# Substitutions in a minibinder against a muconolactone isomerase domain-containing protein

The target was a muconolactone isomerase domain-containing protein from a Heimdallarchaeota archaeon.

Target sequence, possibly one domain of the protein: MKYITTGKPRGGDLPPNYLELLKSAKEWINTRKSSGAIESIYGFVPNGGFAIGNYDSHEKAWEDLVSYPLYSYLDWEVKPIIDFITLIDKIITMSSSQ

The binder was a helical miniprotein of 87 residues.

Starting binder: SREERREIRRHKREKYRLIREMRRLYRRALRRGAITRREFRQSIAFLRRLRREVDEVDEGFLARLQAKAYRHQYRRVEKYLERRMAQ

Predicted structure:
Amino acid sequence: MKYITTGKPRGGDLPPNYLELLKSAKEWINTRKSSGAIESIYGFVPNGGFAIGNYDSHEKAWEDLVSYPLYSYLDWEVKPIIDFITLIDKIITMSSSQ
Amino acid sequence: SREERREIRRHKREKYRLIREMRRLYRRALRRGAITRREFRQSIAFLRRLRREVDEVDEGFLARLQAKAYRHQYRRVEKYLERRMAQ
């Protein structure tokens, strides 16, 4: 199932090891792109970002996310997503059930 | 439920322990001159924020998730500070 994971900065001071955490974050991301767990990932300008990922459940998506090197420095949201036309068709079908 | 409350308390104790251990690592690094007083203060302020967030969790799943996050944080802090003290 697809999930959108969105991170926004918490504010406050950066840790002394921020550059090392960024290097580890690149490795974390690249591993997941290679495995297909992350389908796409982008940064917002000037800060924050989002990813589209493939996980078996909402719980699995969160459990992977907490291993992200910068996890503790952003506020996160993880939502399931589907194709929007598919969503509309499901709503139409449910509304048409008599 | 009683089981969920016990789970929350168990993870809460672990999260507090991890924060205490990270604080000890930063103190040792400061004593050894591996980090500056500014770096120490910034790190302790961040740990205070993490500590406040422990008290806000009231679901078993979220408590387990946060404890896992703090275990990852501890391992990264430990590795980083050991490297700094070895240089």

The site spanned the target's loop from Arg10 to Asn17, the helix following it, and a largely helical stretch from His58 to Tyr73. All structures and binding effects described here were computed, not measured. The starting binder, which could not be placed reliably on the target, served as the first running best.

## Arginine 76 to proline and tyrosine 80 to valine

With Pro76 and Val80 in the binder's third helix, the modelled interaction got weaker. Neither version had a dependable position, so contacts could not explain this, although proline generally disrupts helices. The pair was dropped.

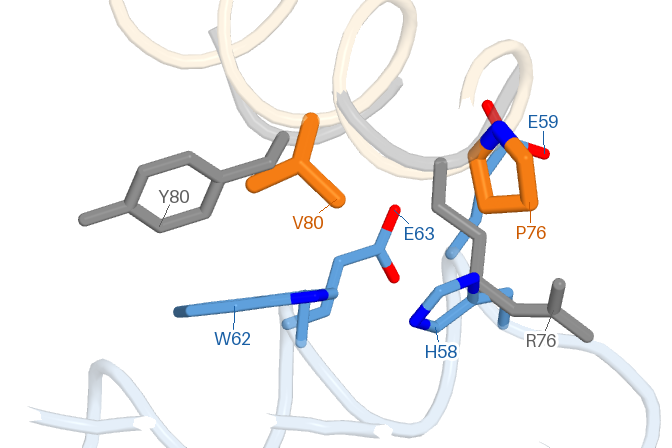
Arginine 76 to proline and tyrosine 80 to valine, with the old binder laid onto the new pose near target His58, Glu59, Trp62 and Glu63 (old side chains gray, new orange, target residues blue). The close-ups each come from a single predicted structure, whose polar contacts are dashed; the text follows the consensus of the predictions, so the two can differ.

## Glutamate 39 to arginine, glutamine 42 to arginine, histidine 72 to aspartate and arginine 76 to methionine

These substitutions, spread over the second and third helices, were predicted to be harmful. The binder's placement stayed uncertain, leaving no contacts to interpret, and none was kept.

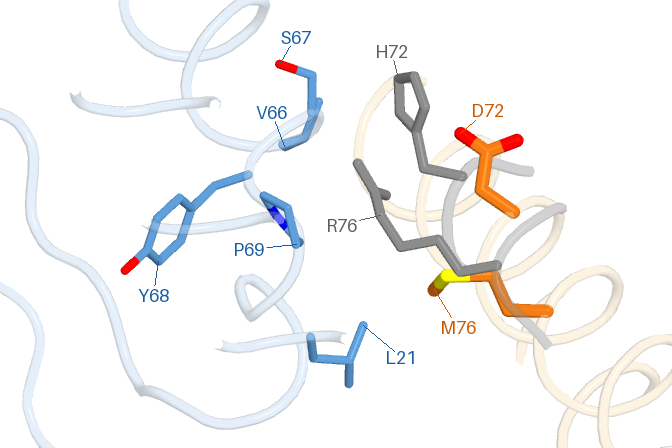
Arginine 76 to methionine and histidine 72 to aspartate, with target Leu21, Val66, Ser67 and Pro69.

## Histidine 72 to tyrosine and tyrosine 80 to phenylalanine

This third-helix pair was predicted to boost binding and became the running best. The binder now took a defined position, with Tyr72 against the target's Val66 and Ser67, and Phe80 against its Pro16 and Asn17. Aromatic rings can cover exposed valine and proline surfaces, so the two plausibly anchored the helix at separate points, though their contributions could not be separated.

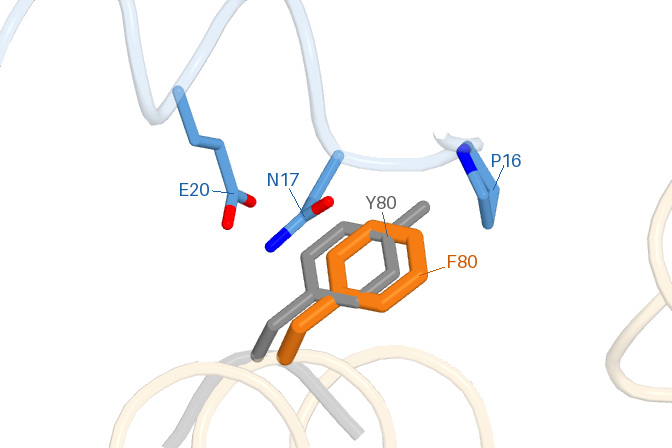
Tyrosine 80 to phenylalanine, with target Pro16, Asn17 and Glu20.

## Alanine 69 to leucine and phenylalanine 80 to leucine

Leucine at both positions was predicted to diminish binding sharply, and the candidate was discarded. Binder Ala69 had nestled against target Val66 and Tyr71, and Phe80 against target Pro16 and Asn17; now no reliable arrangement remained. Crowding at 69, loss of the flat ring at 80, or both could have been responsible.

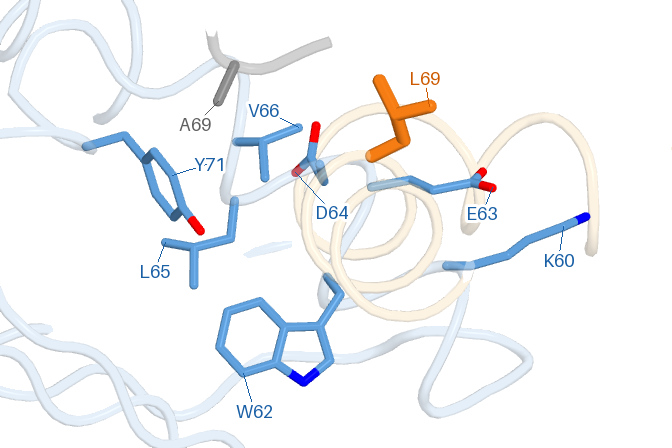
Alanine 69 to leucine, with the variant laid onto the earlier design's pose near target Trp62, Val66 and Tyr71.

## Glutamate 53 to isoleucine, leucine 65 to alanine, lysine 68 to leucine and phenylalanine 80 to histidine

The modelled interaction became much weaker with this set, which was rejected. Binder Glu53 had formed a salt bridge with target Arg10, Leu65 had covered target Trp62 and Val66, and Lys68 had also touched that valine. The candidate removed the acid, shrank a hydrophobic contact and put a more polar ring at 80. It lost its defined position, with no single cause identifiable.

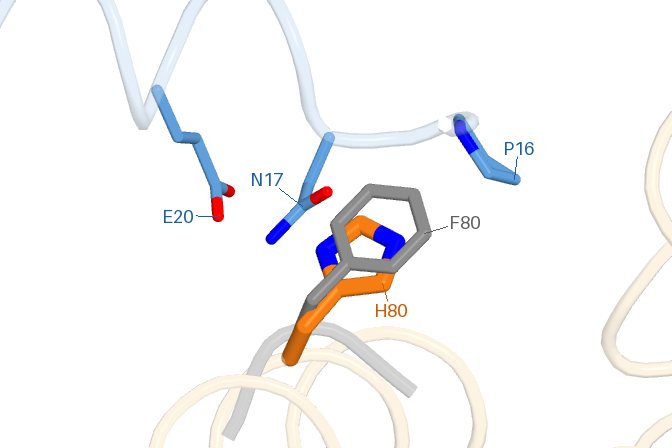
Phenylalanine 80 to histidine, with target Pro16, Asn17 and Glu20.

## Arginine 49 to tryptophan

Tryptophan at this second-helix position was predicted to be harmful and was not retained. Binder Arg49 had lain along target Arg10 and hydrogen-bonded to its backbone, despite their like charges. Trp49 kept the side-by-side contact but lost the bond. Elsewhere, binder Leu62 reached target Trp62, and binder Lys68 left target Val66 for a salt bridge with Glu63, suggesting that the bulky ring had shifted the fit.

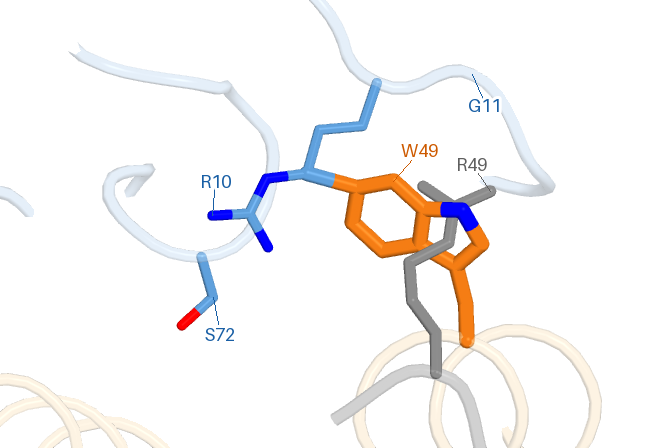
Arginine 49 to tryptophan, with target Arg10, Gly11 and Ser72.

## Arginine 49 to tryptophan and phenylalanine 80 to valine

Combining Trp49 with Val80 was predicted to diminish binding greatly, and both were dropped. The binder could no longer be positioned with confidence. Since Trp49 alone had preserved a defined interface, the extra damage pointed to Val80, which was probably too short to cover target Pro16 and Asn17 and is also a poor helix former.

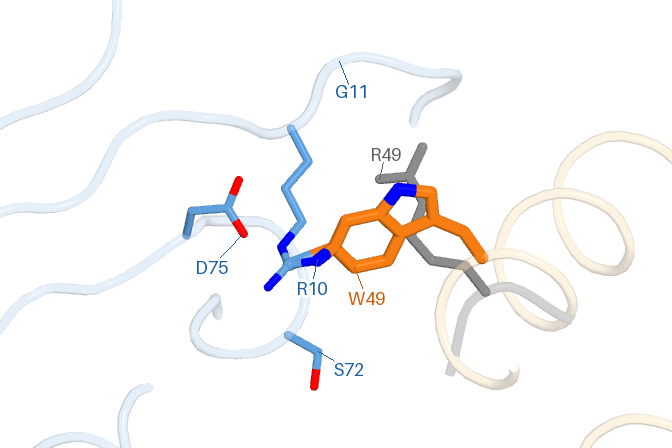
Arginine 49 to tryptophan, with target Arg10, Gly11, Ser72 and Asp75.

## Leucine 50 to glutamine, lysine 68 to leucine, alanine 69 to glutamine and arginine 76 to aspartate

This candidate gave a weaker modelled interaction and was set aside. Binder Leu50 had only grazed the target, but Arg76 had rested on target Leu21 and Pro69 while hydrogen-bonding to the backbone of Ser67. A short aspartate could hardly do the same, and Gln69 may have crowded target Val66 and Tyr71. With the placement now uncertain, neither explanation could be checked.

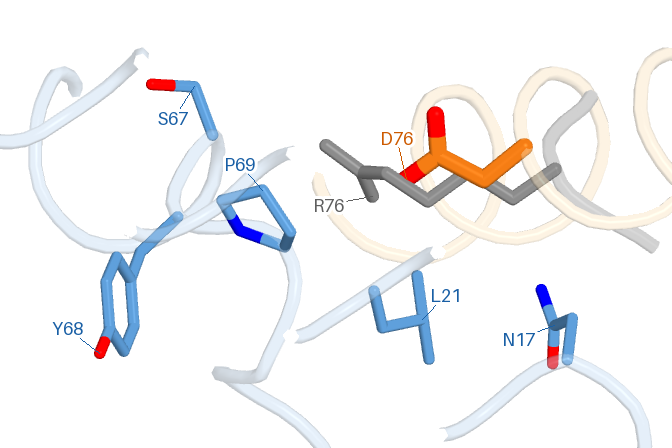
Arginine 76 to aspartate, with target Leu21, Ser67 and Pro69.

## Glutamine 42 to tyrosine, phenylalanine 46 to tyrosine, leucine 50 to phenylalanine and arginine 76 to leucine

Together, these substitutions were predicted to diminish binding, so the running best stood. Binder Gln42 had touched target Asp13, and Phe46 had met target Ser72 and Tyr73. No dependable interface survived. Added bulk along the second helix may have been the cause, as may the loss of binder Arg76's hydrogen bond.

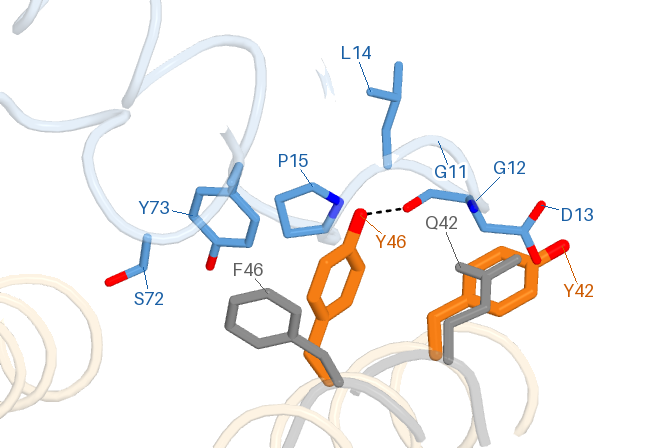
Phenylalanine 46 to tyrosine and glutamine 42 to tyrosine, with target Asp13, Ser72 and Tyr73.

## Arginine 49 to glutamine

Glutamine here was predicted to be harmless but offered no gain, so arginine stayed. Binder Gln49 only brushed target Arg10, giving up both the backbone hydrogen bond and the like-charge pairing. These effects may have cancelled. The result also suggested that tryptophan's earlier penalty involved its bulk and not just the missing bond.

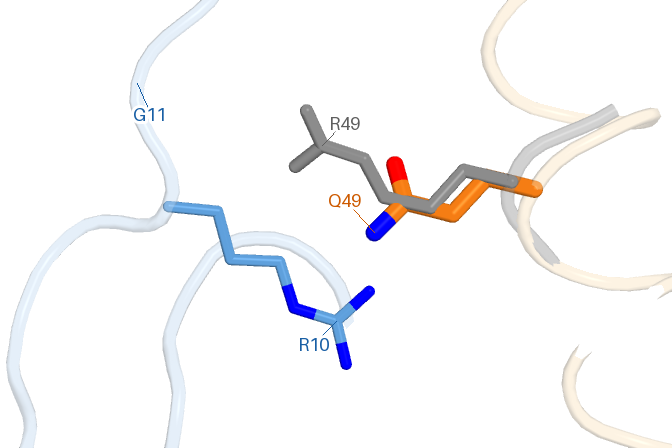
Arginine 49 to glutamine, with target Arg10 and Gly11.

## Glutamate 39 to aspartate and alanine 69 to serine

The modelled interaction was essentially unchanged by this conservative pair, which was not adopted. Binder Asp39 still touched target Pro16, and Ser69 still met target Val66 and Tyr71. Serine is close to alanine in size, consistent with position 69 accepting a small side chain even when polar.

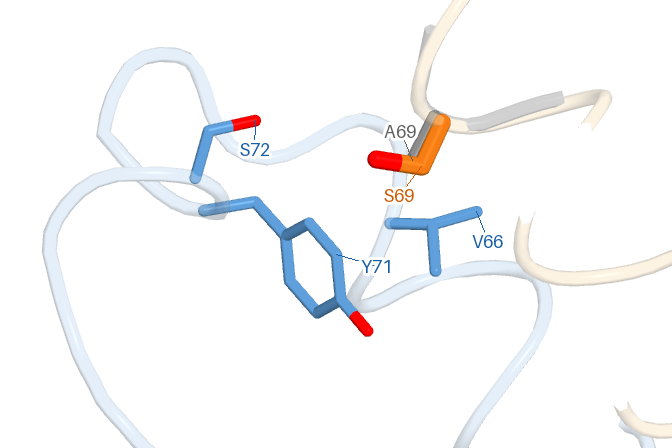
Alanine 69 to serine, with target Val66, Tyr71 and Ser72.

## Glutamine 42 to serine

Serine in this second-helix position was predicted to be helpful and joined the running best. Binder residue 42 touched target Asp13 both before and after, so the contacts did not explain the gain. A smaller side chain may have sat more easily against the target's loop.

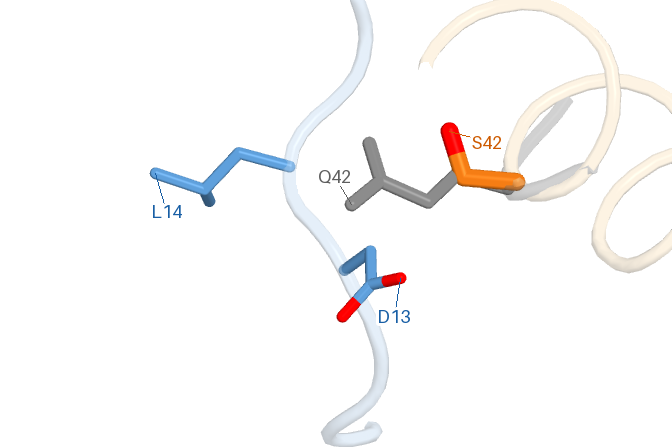
Glutamine 42 to serine, with target Asp13 and Leu14.

## Glutamine 66 to lysine and phenylalanine 80 to tyrosine

With Lys66 and Tyr80, the modelled interaction grew stronger, and both were carried forward. Binder residue 66, previously without a steady partner, now grazed target Tyr71. Tyr80 kept the ring contacts with target Pro16 and Asn17 and added a hydrogen bond to the proline's backbone. Binder Phe61 and Leu62 gained contacts with target His58 and Trp62, respectively, while binder Arg49, Arg64 and Lys68 each lost an interaction. Neither substitution could be credited alone. Tyrosine's fit at 80 did suggest that binder Tyr72 had driven the earlier gain.

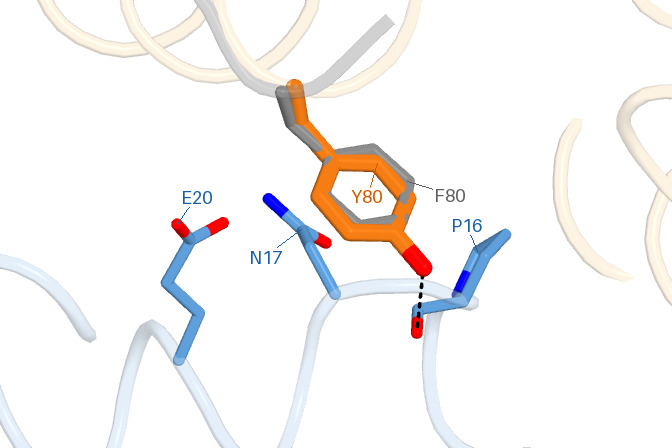
Phenylalanine 80 to tyrosine, with target Pro16, Asn17 and Glu20.

## Phenylalanine 61 to tyrosine

Adding a hydroxyl to this third-helix ring was predicted to be neutral, and phenylalanine was kept. Binder Phe61 had lain against target His58, Glu59 and Trp62. Tyr61 hydrogen-bonded to His58 and the backbone of Glu59 but left Trp62, which binder Lys66 now touched. The polar gains apparently only balanced the lost ring contacts.

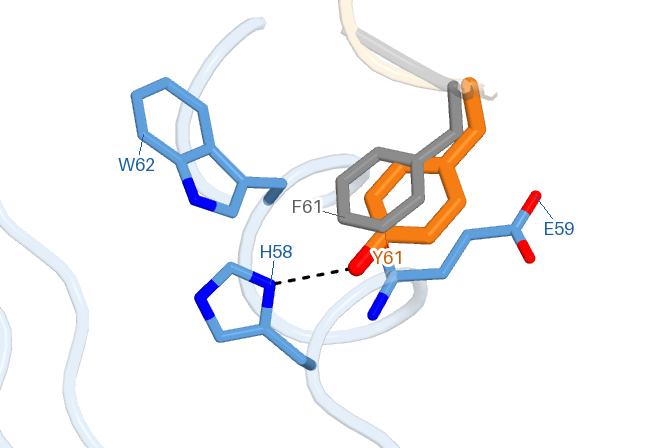
Phenylalanine 61 to tyrosine, with target His58, Glu59 and Trp62.

## Glutamate 53 to isoleucine and tyrosine 80 to leucine

These two aliphatic replacements were predicted to be very harmful and were rejected. Binder Ile53 still touched target Arg10 but could not form the salt bridge. Leu80 stayed against target Pro16 and Asn17 without the backbone hydrogen bond, and binder Arg76 lost its bond to target Ser67. Proximity alone seemed insufficient, although the costs of losing the acid and the ring could not be separated.

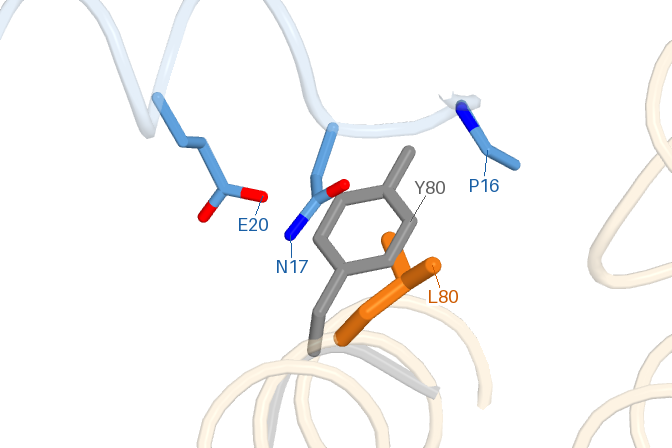
Tyrosine 80 to leucine, with target Pro16, Asn17 and Glu20.

## Isoleucine 8 to threonine, glutamate 39 to glutamine, glutamine 73 to methionine and tyrosine 80 to phenylalanine

This combination was predicted to boost binding and became the running best. Binder residue 8 remained without steady target contact, and residue 39 stayed against target Pro16. Met73 replaced hydrogen bonds to target Ser72 and Tyr73 with close contact by a nonpolar side chain. Phe80 gave up the hydrogen bond to target Pro16 but also reached Glu20.

Elsewhere, binder Tyr26 met target Pro16, and Arg49 regained its backbone bond and like-charge pairing with target Arg10. Binder Phe46 left target Ser72, and Arg76 lost its bond to target Ser67. Better nonpolar coverage may have outweighed the lost bonds, but no substitution was isolated.

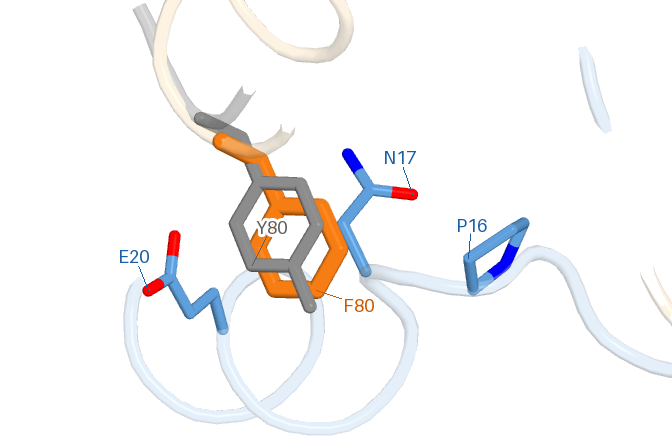
Tyrosine 80 to phenylalanine, with target Pro16, Asn17 and Glu20.

## The overall best design

The last candidate was the best overall, with a confidently modelled interface and far stronger predicted binding than the start. It differed from the starting binder at Thr8, Gln39, Ser42, Lys66, Tyr72, Met73 and Phe80.

Final binder: SREERRETRRHKREKYRLIREMRRLYRRALRRGAITRRQFRSSIAFLRRLRREVDEVDEGFLARLKAKAYRYMYRRVEKFLERRMAQ

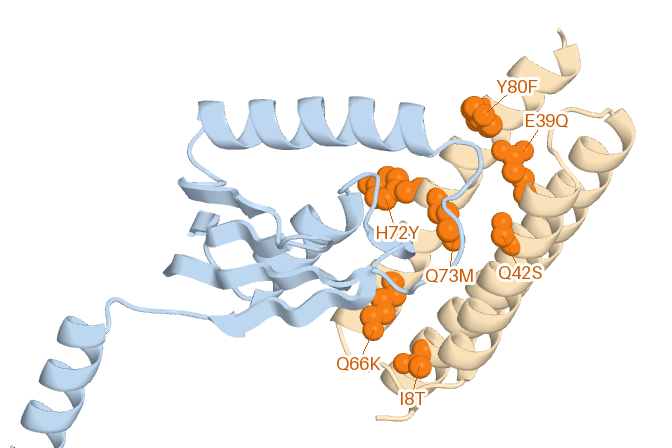
The final complex, with the target pale blue, the binder pale orange and side chains that differ from the start as orange spheres.

## What the target wants from a binder

The predictions favored a largely nonpolar face on the binder's third helix. Phe61, Leu62 and Leu65 covered target Trp62, while Tyr72 and a small residue at 69 met target Val66. Binder Met73 and Phe46 lay against target Tyr73. Position 80 did best with phenylalanine or tyrosine over target Pro16 and Asn17, and a serine at 42 suited the loop at target Asp13.

Salt bridges bordered these contacts, joining binder Glu53 to target Arg10, and binder Arg38, Arg64, Lys68 and Arg83 to target Asp13, Glu59, Glu63 and Glu20, respectively. Binder Arg76 rested on target Pro69 and hydrogen-bonded to Ser24. None of these charged residues was tested alone.

The predictions argued most directly against tryptophan at binder position 49 and valine at 80. Less certainly, because other substitutions accompanied them, they disfavored leucine or histidine at 80, larger residues at 69, and replacing Glu53 or Arg76. Extra hydrogen bonds did not reliably strengthen the modelled interaction, so the predictions favored a close fit of aromatic and nonpolar side chains, edged by complementary charges.